# Minibinder design against a cyanobacterial BrnT family toxin

The target is a BrnT family toxin from Cyanophyceae, possibly a single domain of it.

Target sequence: MELAFEWDKQKAKINQRKHNISFEEASTVFDDPLAVNFDDPDHSTGENRYLIIGLSDQGKFLFVSYTDRDHKIRLISARLVTPKERRYYERENPR

Starting minibinder: QEMSIEELYDYLIKKFGIAGKSSAVVFFLYTKYKKLKKILKKAKKEGDKEEVRKFKKYLKKQEKFIRKLFRKRLKIAEKEEKKKQ

Modelled complex:
Amino acid sequence: MELAFEWDKQKAKINQRKHNISFEEASTVFDDPLAVNFDDPDHSTGENRYLIIGLSDQGKFLFVSYTDRDHKIRLISARLVTPKERRYYERENPR
Amino acid sequence: QEMSIEELYDYLIKKFGIAGKSSAVVFFLYTKYKKLKKILKKAKKEGDKEEVRKFKKYLKKQEKFIRKLFRKRLKIAEKEEKKKQ
Repeated sequence: MELAFEWDKQKAKINQRKHNISFEEASTVFDDPLAVNFDDPDHSTGENRYLIIGLSDQGKFLFVSYTDRDHKIRLISARLVTPKERRYYERENPR
Repeated sequence: QEMSIEELYDYLIKKFGIAGKSSAVVFFLYTKYKKLKKILKKAKKEGDKEEVRKFKKYLKKQEKFIRKLFRKRLKIAEKEEKKKQ
């Protein structure tokens, strides 16, 4: 059984223009077993938002924002990590 | 005593239908947890003591996150169950 992904096509186009990262590539971060996961505890408006930092299938370190919607991972945004975020990933990883 | 991640996942599935397709984040995290356990088992078998130490530390942090999220989802499911009664 594999994860199912979805996203807003307009947001995917904006993300590609702004960050040069496709949501197709962003979804591959979920295959990185060493990806670092975070939550966003602010739920006053109802929807839980989650964050993941990990390595894409193209060798890029990505910061990906997503939520759980309609039994799918809904991608919200994706970008390259900052140097500080990359150091955090490396410090938390066993390698 | 605290429930294992496996017990929490099983309870979510059986009680509330939240596993797999019903909650993508729960399924993702449980699948990742199982993959990490396999990696640690392999490192132990190969005798790489430093890799074992690092993976145990990483896994422990991930377990804490996963437990928090699973308990949160369980609370949501319990609230919805009571509304049906």

All structures and outcomes here are computed predictions, and none has been verified by measurement.

## 1. V25A/L69F/R73N

Bottom line on V25A/L69F/R73N: poorer predicted binding than the starting design. In the starting binder, Val25 in helix 2 and Leu69 in helix 3 both lean on the target's Tyr50, while Arg73 forms a salt bridge with its Asp68. The variant cannot be placed reliably. Reshaping the cover over Tyr50 and removing the charge pair could both contribute.

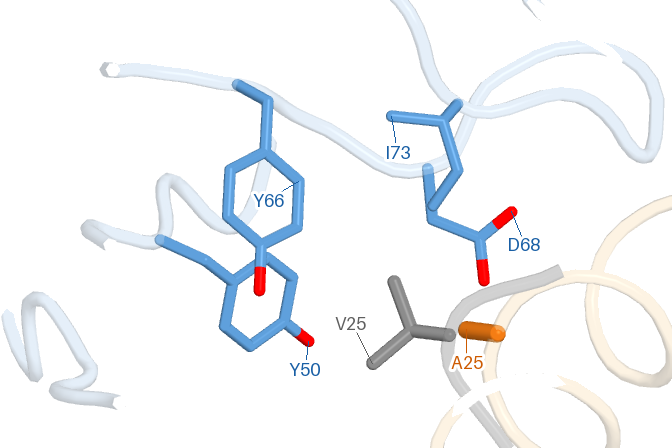
V25A laid onto the earlier pose near target Tyr50, Tyr66, Asp68 and Ile73, with the old side chain gray, the new one orange and target residues blue. Dashes in these pictures mark polar contacts in a single prediction; only those that persist from model to model count as bonds in the text.

## 2. L36E/E51H/F55I

Mutant L36E/E51H/F55I keeps predicted binding about level, and the starting design remains the current lead. Binder position 36 only grazes target Pro33 as either leucine or glutamate. His51 gives up the salt bridge to target Arg95, and Ile55 keeps target Pro94 but loses Leu34. These contacts may be dispensable, or offset by new ones from binder Phe28 and Lys32.

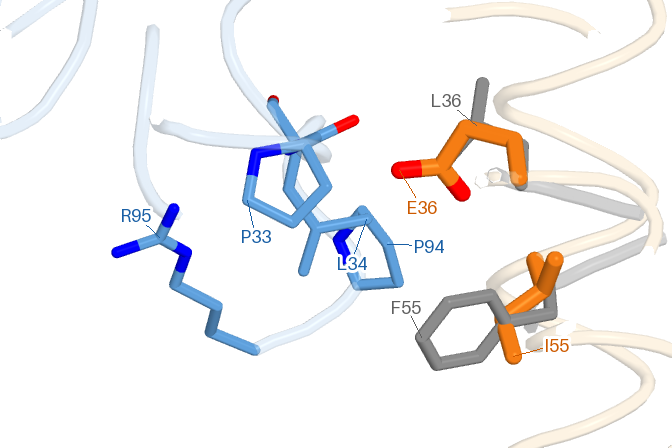
F55I and L36E near target Pro33, Leu34, Pro94 and Arg95.

## 3. S23V/I39L/K61R

Here's the takeaway for S23V/I39L/K61R: predicted binding improves, and this becomes the current lead. In the binder loop before helix 2, Val23 trades serine's hydrogen bond to target Asp68 for contact with Met1. Neighboring Ser22 takes over the Asp68 bond and rearranges its bonding to target His71. Binder Leu39 still meets target Pro33, and Arg61 keeps the salt bridge to target Glu92. The loop adjustment may help, but no swap is tested alone.

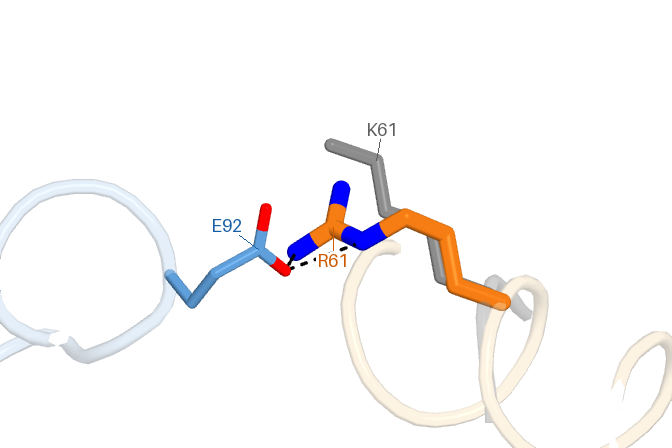
K61R beside target Glu92.

## 4. F28L/L36Y/F65V

For the binder carrying F28L/L36Y/F65V, predicted association is strongly disfavored relative to the current lead. Binder Phe28 normally nestles against the target's hydrophobic Leu3, Phe30 and Ile52, and binder Phe65 covers target Asn37 and Phe38. Both rings give way to smaller side chains, while peripheral position 36 grows. No dependable complex emerges, plausibly because two broad contact surfaces shrink at once.

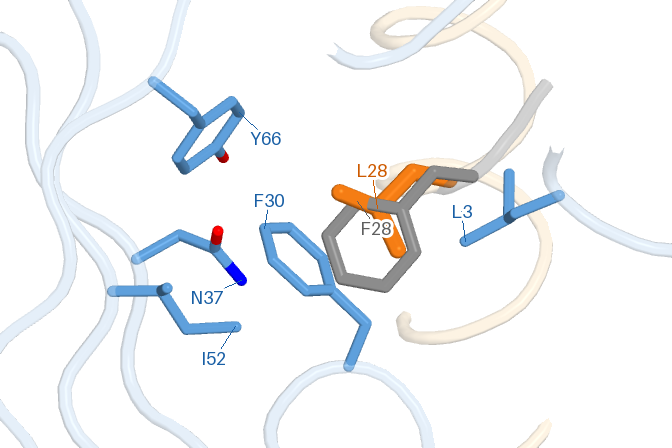
F28L among target Leu3, Phe30, Asn37, Ile52 and Tyr66.

## 5. K57R

Bottom line on K57R: improved predicted binding, making this the current lead. Lys57, in binder helix 3, has no lasting contact, whereas arginine rests against Pro94 in the target's tail. Binder Arg61 also gains a hydrogen bond to the backbone of target Glu92, and binder Lys32 reaches target Pro33. With the charge unchanged, arginine's reach and flat guanidinium group probably explain the gain.

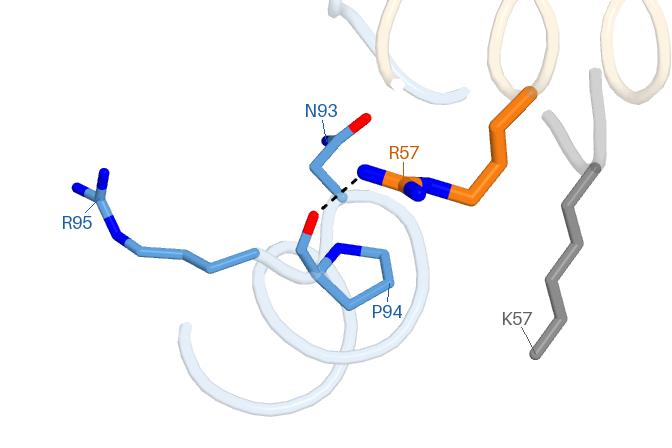
K57R beside target Asn93, Pro94 and Arg95.

## 6. Q62P

Mutant Q62P has diminished predicted binding and is set aside. Binder Gln62 hydrogen-bonds to Asn37 on a target strand, which proline cannot do. Proline also lacks the backbone NH that helix 3 needs, so distortion may explain why binder Leu39 loses target Pro33 as well.

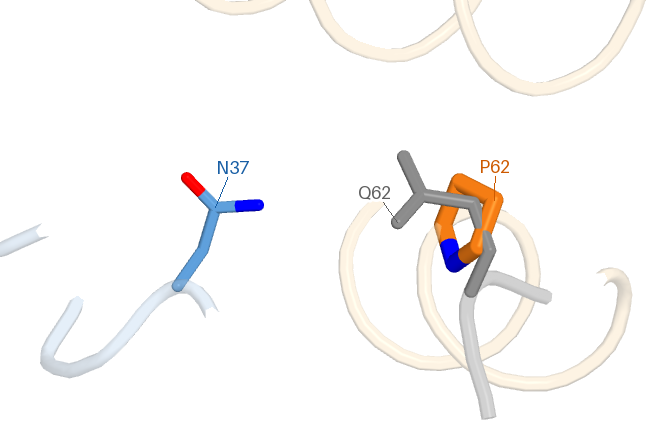
Q62P beside target Asn37.

## 7. F28Y

Here's the takeaway for F28Y: predicted binding deteriorates. The binder's tyrosine retains target Leu3 and Phe30 and adds a hydrogen bond to Asn37, but loses Ile52. Binder Leu29 also leaves target Asn37, and the salt bridge from binder Lys72 to target Asp39 disappears. The hydroxyl seems to shift the ring in its hydrophobic seat, at a cost the new bond does not repay.

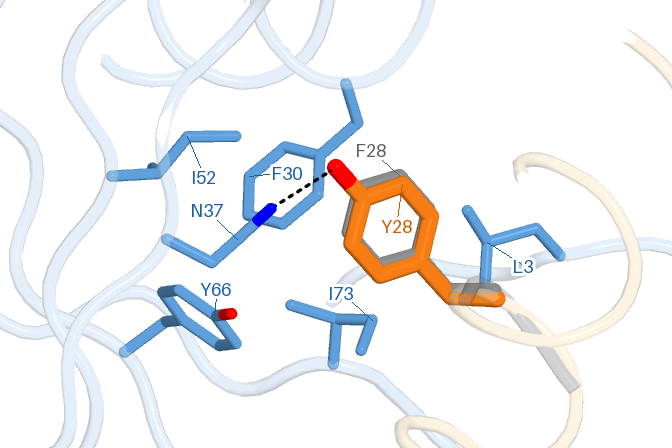
F28Y among target Leu3, Phe30, Asn37, Ile52, Tyr66 and Ile73.

## 8. A24Y/Q62H/K72Y

With A24Y/Q62H/K72Y, modelled association is far less favorable than for the current lead. Binder Ala24 fits against target His71, Lys72 and Ile73 while its backbone bonds to Asp68, so tyrosine may be too bulky there. The other swaps replace the binder's partners for target Asn37 and Asp39. The model settles on no trustworthy arrangement, leaving the cause uncertain.

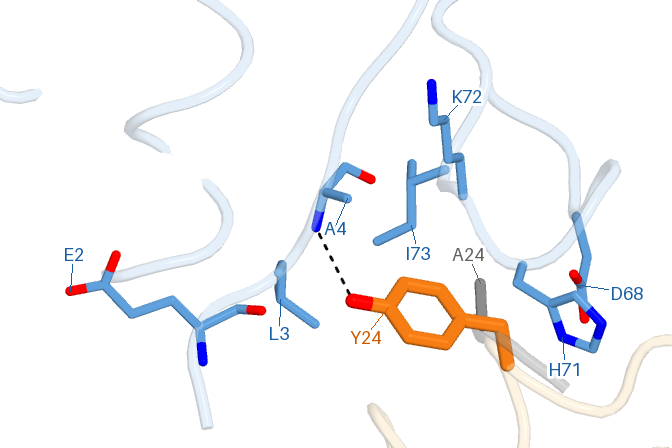
A24Y near target Glu2, Leu3, Asp68, His71, Lys72 and Ile73.

## 9. V25P

Bottom line on V25P: much poorer predicted binding. Binder Val25 lies against target Tyr50, Tyr66 and Asp68, and its backbone hydrogen-bonds to Asp68. Proline has no amide hydrogen to donate and alters the side-chain shape too. The complex can no longer be modelled with confidence, which suggests that this end of helix 2 is an anchor.

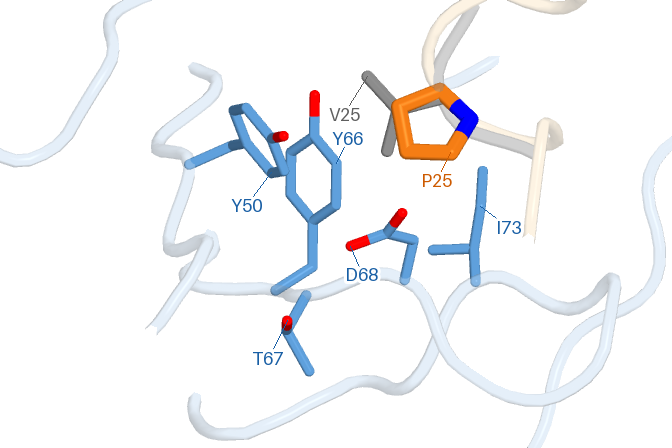
V25P near target Tyr50, Tyr66, Asp68 and Ile73.

## 10. F27L/F28L/L29D

Mutant F27L/F28L/L29D shows weaker predicted binding. Binder Leu27 preserves the contacts with target Met1, Glu2 and Leu3, but Leu28 exchanges target Ile52 for Tyr66, and Asp29 lets go of target Asn37. Binder Val25, Phe65 and Leu69 each lose an aromatic partner. Two new hydrogen bonds involving backbone atoms apparently cannot offset the looser hydrophobic fit.

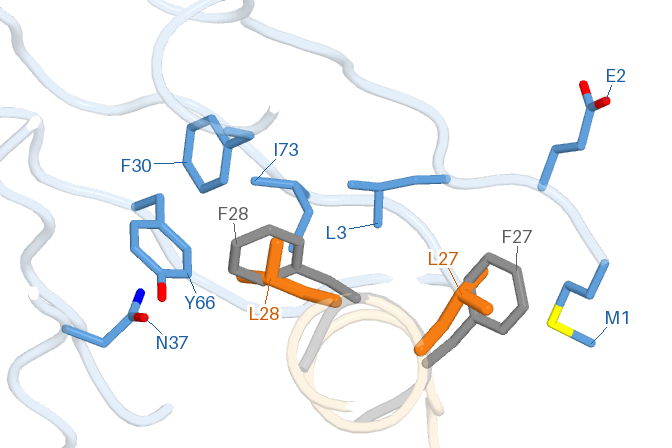
F28L and F27L near target Met1, Glu2, Leu3, Phe30 and Tyr66.

## 11. F27Y

Here's the takeaway for F27Y: predicted binding holds steady, and the current lead stays. The binder's ring still lies along target Met1 and Leu3, losing Glu2 but gaining a hydrogen bond to the Met1 backbone. This spot by the target's N-terminus is probably more open than the seat of binder Phe28, so a hydroxyl fits without adding much.

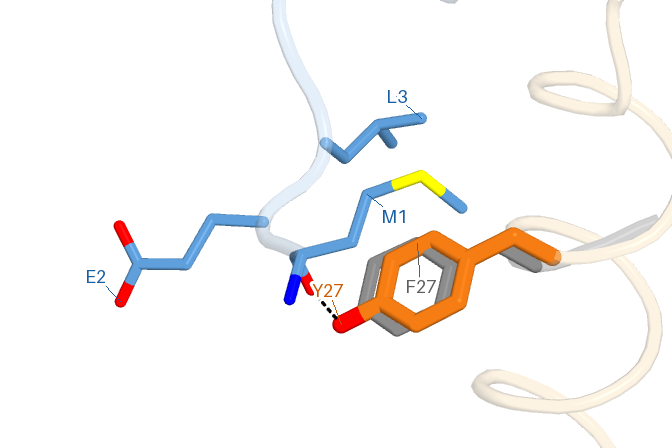
F27Y beside target Met1, Glu2 and Leu3.

## 12. V23L/F28K/R61I

For the binder carrying V23L/F28K/R61I, association is predicted to fall far below that of the current lead. No convincing pose is found. Binder Lys28 would bring a charge into the patch of target Leu3, Phe30 and Ile52. Ile61 cannot reproduce arginine's hydrogen bonds to target Leu34, Glu92 and Asn93. Either seems a likelier culprit than the swap at lightly engaged Val23.

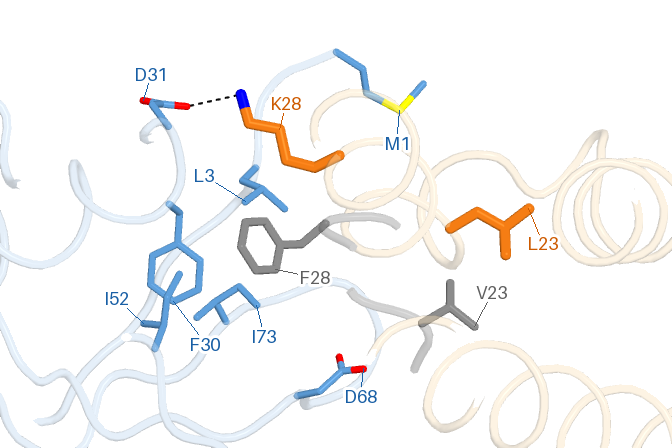
F28K and V23L near target Met1, Leu3, Phe30, Ile52 and Asp68.

## 13. F28I/L39Y/I76V

Bottom line on F28I/L39Y/I76V: a large drop in predicted binding. Binder Ile28 keeps target Leu3 and Phe30 but meets Ile73 instead of Ile52, and binder Val25 loses target Tyr66. Binder position 39 still touches target Pro33, while 76 stays off the interface. A branched side chain may fill the ring's seat poorly, though these modest contact changes do not explain the size of the drop.

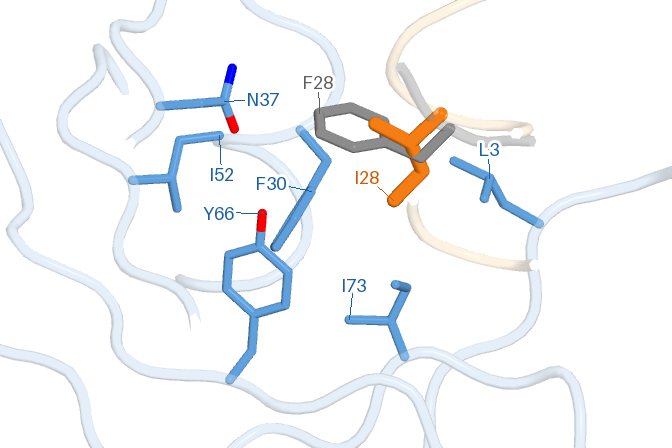
F28I among target Leu3, Phe30, Asn37, Ile52, Tyr66 and Ile73.

## 14. V25D/L36I/F65M

Mutant V25D/L36I/F65M has sharply diminished predicted binding, and its placement is unreliable. Binder Asp25 would put a negative charge beside target Asp68, in a spot where valine covers two tyrosines. Repulsion and the cost of burying that charge are plausible causes. The binder also loses its ring over target Asn37 and Phe38, and changes shape beside target Pro33.

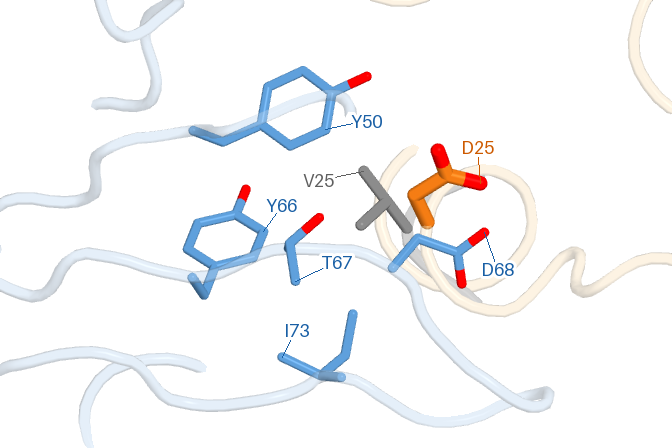
V25D near target Tyr50, Tyr66, Asp68 and Ile73.

## 15. S22E/A24K/F65Y

Here's the takeaway for S22E/A24K/F65Y: predicted binding deteriorates greatly. Binder Lys24 keeps alanine's contacts, and Tyr65 keeps phenylalanine's while adding a hydrogen bond to target Asp39. Binder Glu22, however, loses serine's bonds to target Asp68 and the His71 backbone, along with its Arg69 contact. An acid against Asp68 is the clearest liability, although lysine near target Lys72 could also hurt.

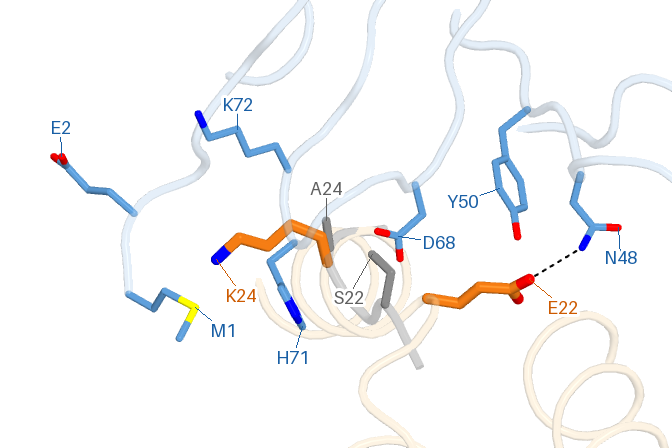
A24K and S22E near target Met1, Tyr50, Asp68, His71 and Lys72.

## 16. L29M/L36F/K72F

With L29M/L36F/K72F, computed association is heavily disfavored relative to the current lead. Binder Met29 keeps target Asn37, and Phe36 moves from target Pro33 to Leu34. Binder Phe72 touches target Asn48 but forfeits the Asp39 salt bridge. Binder Arg57 and Arg61 also lose target Pro94 and Asn93, respectively. The added bulk may disturb the fit more than a few new contacts can compensate.

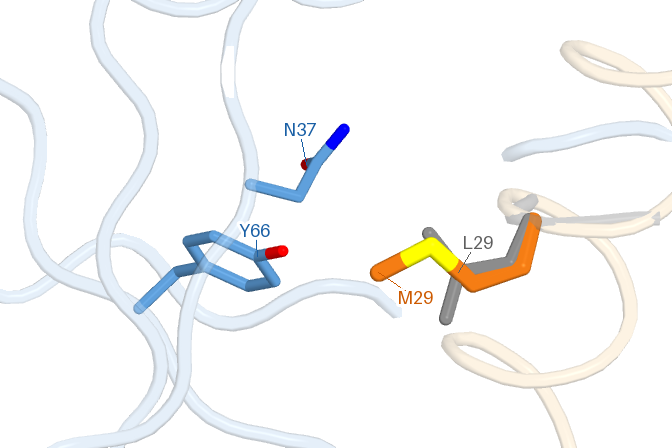
L29M near target Asn37 and Tyr66.

## 17. F28W/L29V/F65N

Bottom line on F28W/L29V/F65N: poorer predicted binding. Binder Trp28 keeps all of phenylalanine's partners, adds target Asn37 and bonds to the Phe30 backbone. Yet binder Val29 only brushes Asn37, Asn65 abandons target Asn37 and Phe38, and Val25 and Leu69 lose target Tyr66 and Tyr50, respectively. Those losses may outweigh the gains, so tryptophan's own effect is unresolved.

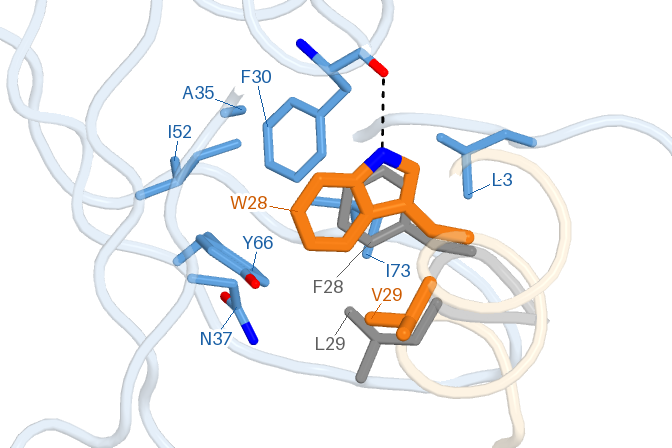
F28W and L29V near target Leu3, Phe30, Asn37, Ile52 and Tyr66.

## 18. V26I

Mutant V26I preserves predicted binding, leaving the current lead in place. Either side chain at this binder position makes only glancing contact with target Asp68. The extra carbon apparently finds nothing to engage.

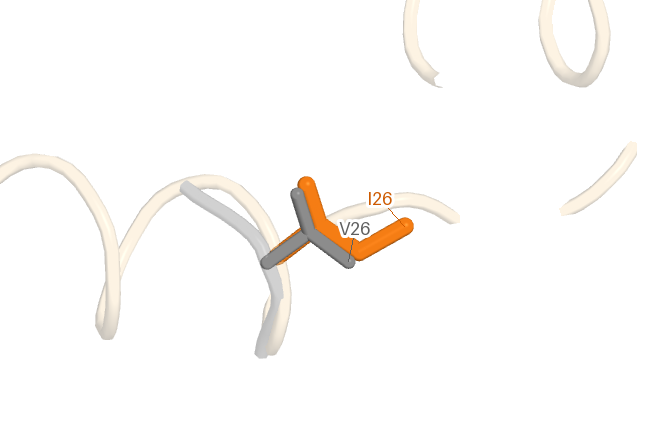
V26I, with no target residue close enough to be drawn.

## 19. G17L/K54R/Y58A

Here's the takeaway for G17L/K54R/Y58A: predicted binding improves greatly, and this becomes the current lead. Leu17, in binder helix 1, skims target His71, and the backbone of binder Val23 gains a bond to that residue. Binder Arg54 settles against target Pro94, where lysine only brushed Arg95. Ala58 gives up most of tyrosine's contact with target Leu34 and Asn93, and binder Leu29 loses target Asn37. Removing the ring may let the target's tail sit better, and replacing glycine may steady the helix, but the three effects cannot be separated.

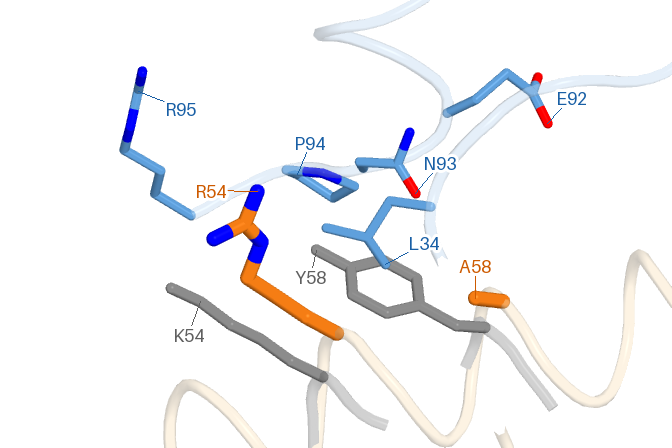
Y58A and K54R near target Leu34, Glu92, Asn93, Pro94 and Arg95.

## What the target wants

Design 19 is the best overall, with a confidently modelled interface and far better predicted binding than the start. It carries G17L/S23V/I39L/K54R/K57R/Y58A/K61R.

Final minibinder: QEMSIEELYDYLIKKFLIAGKSVAVVFFLYTKYKKLKKLLKKAKKEGDKEEVRRFKRALKRQEKFIRKLFRKRLKIAEKEEKKKQ

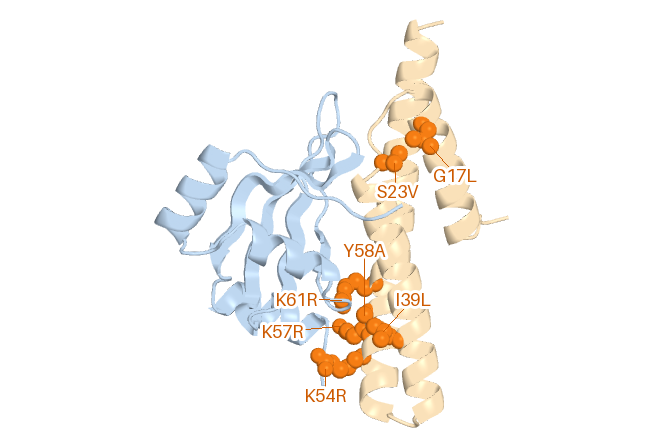
The whole final complex, with the target pale blue, the binder pale orange and side chains that differ from the start as orange spheres.

The predictions favor a close fit where the binder enters helix 2: Ser22 bonding to target Asp68 and His71, small Ala24, and Val25 covering target Tyr50 and Tyr66, with the backbones of both 24 and 25 bonding to Asp68. Binder position 28 does best as phenylalanine against target Leu3, Phe30 and Ile52, while 27 accepts phenylalanine or tyrosine.

Along binder helix 3, they favor arginines at 54, 57 and 61 facing the target's tail, with alanine at 58, though only Arg57 is tested alone. Binder Gln62, Phe65 and Lys72 engage the target from Asn37 to Asp39, and Leu69 and Arg73 meet target Tyr50.

The predictions argue against proline at binder positions 25 and 62, and against a hydroxyl at 28. Evidence from combined swaps also cautions against acids near target Asp68, bulk at binder position 24, smaller or charged residues at 28, and replacing Phe65 or Lys72.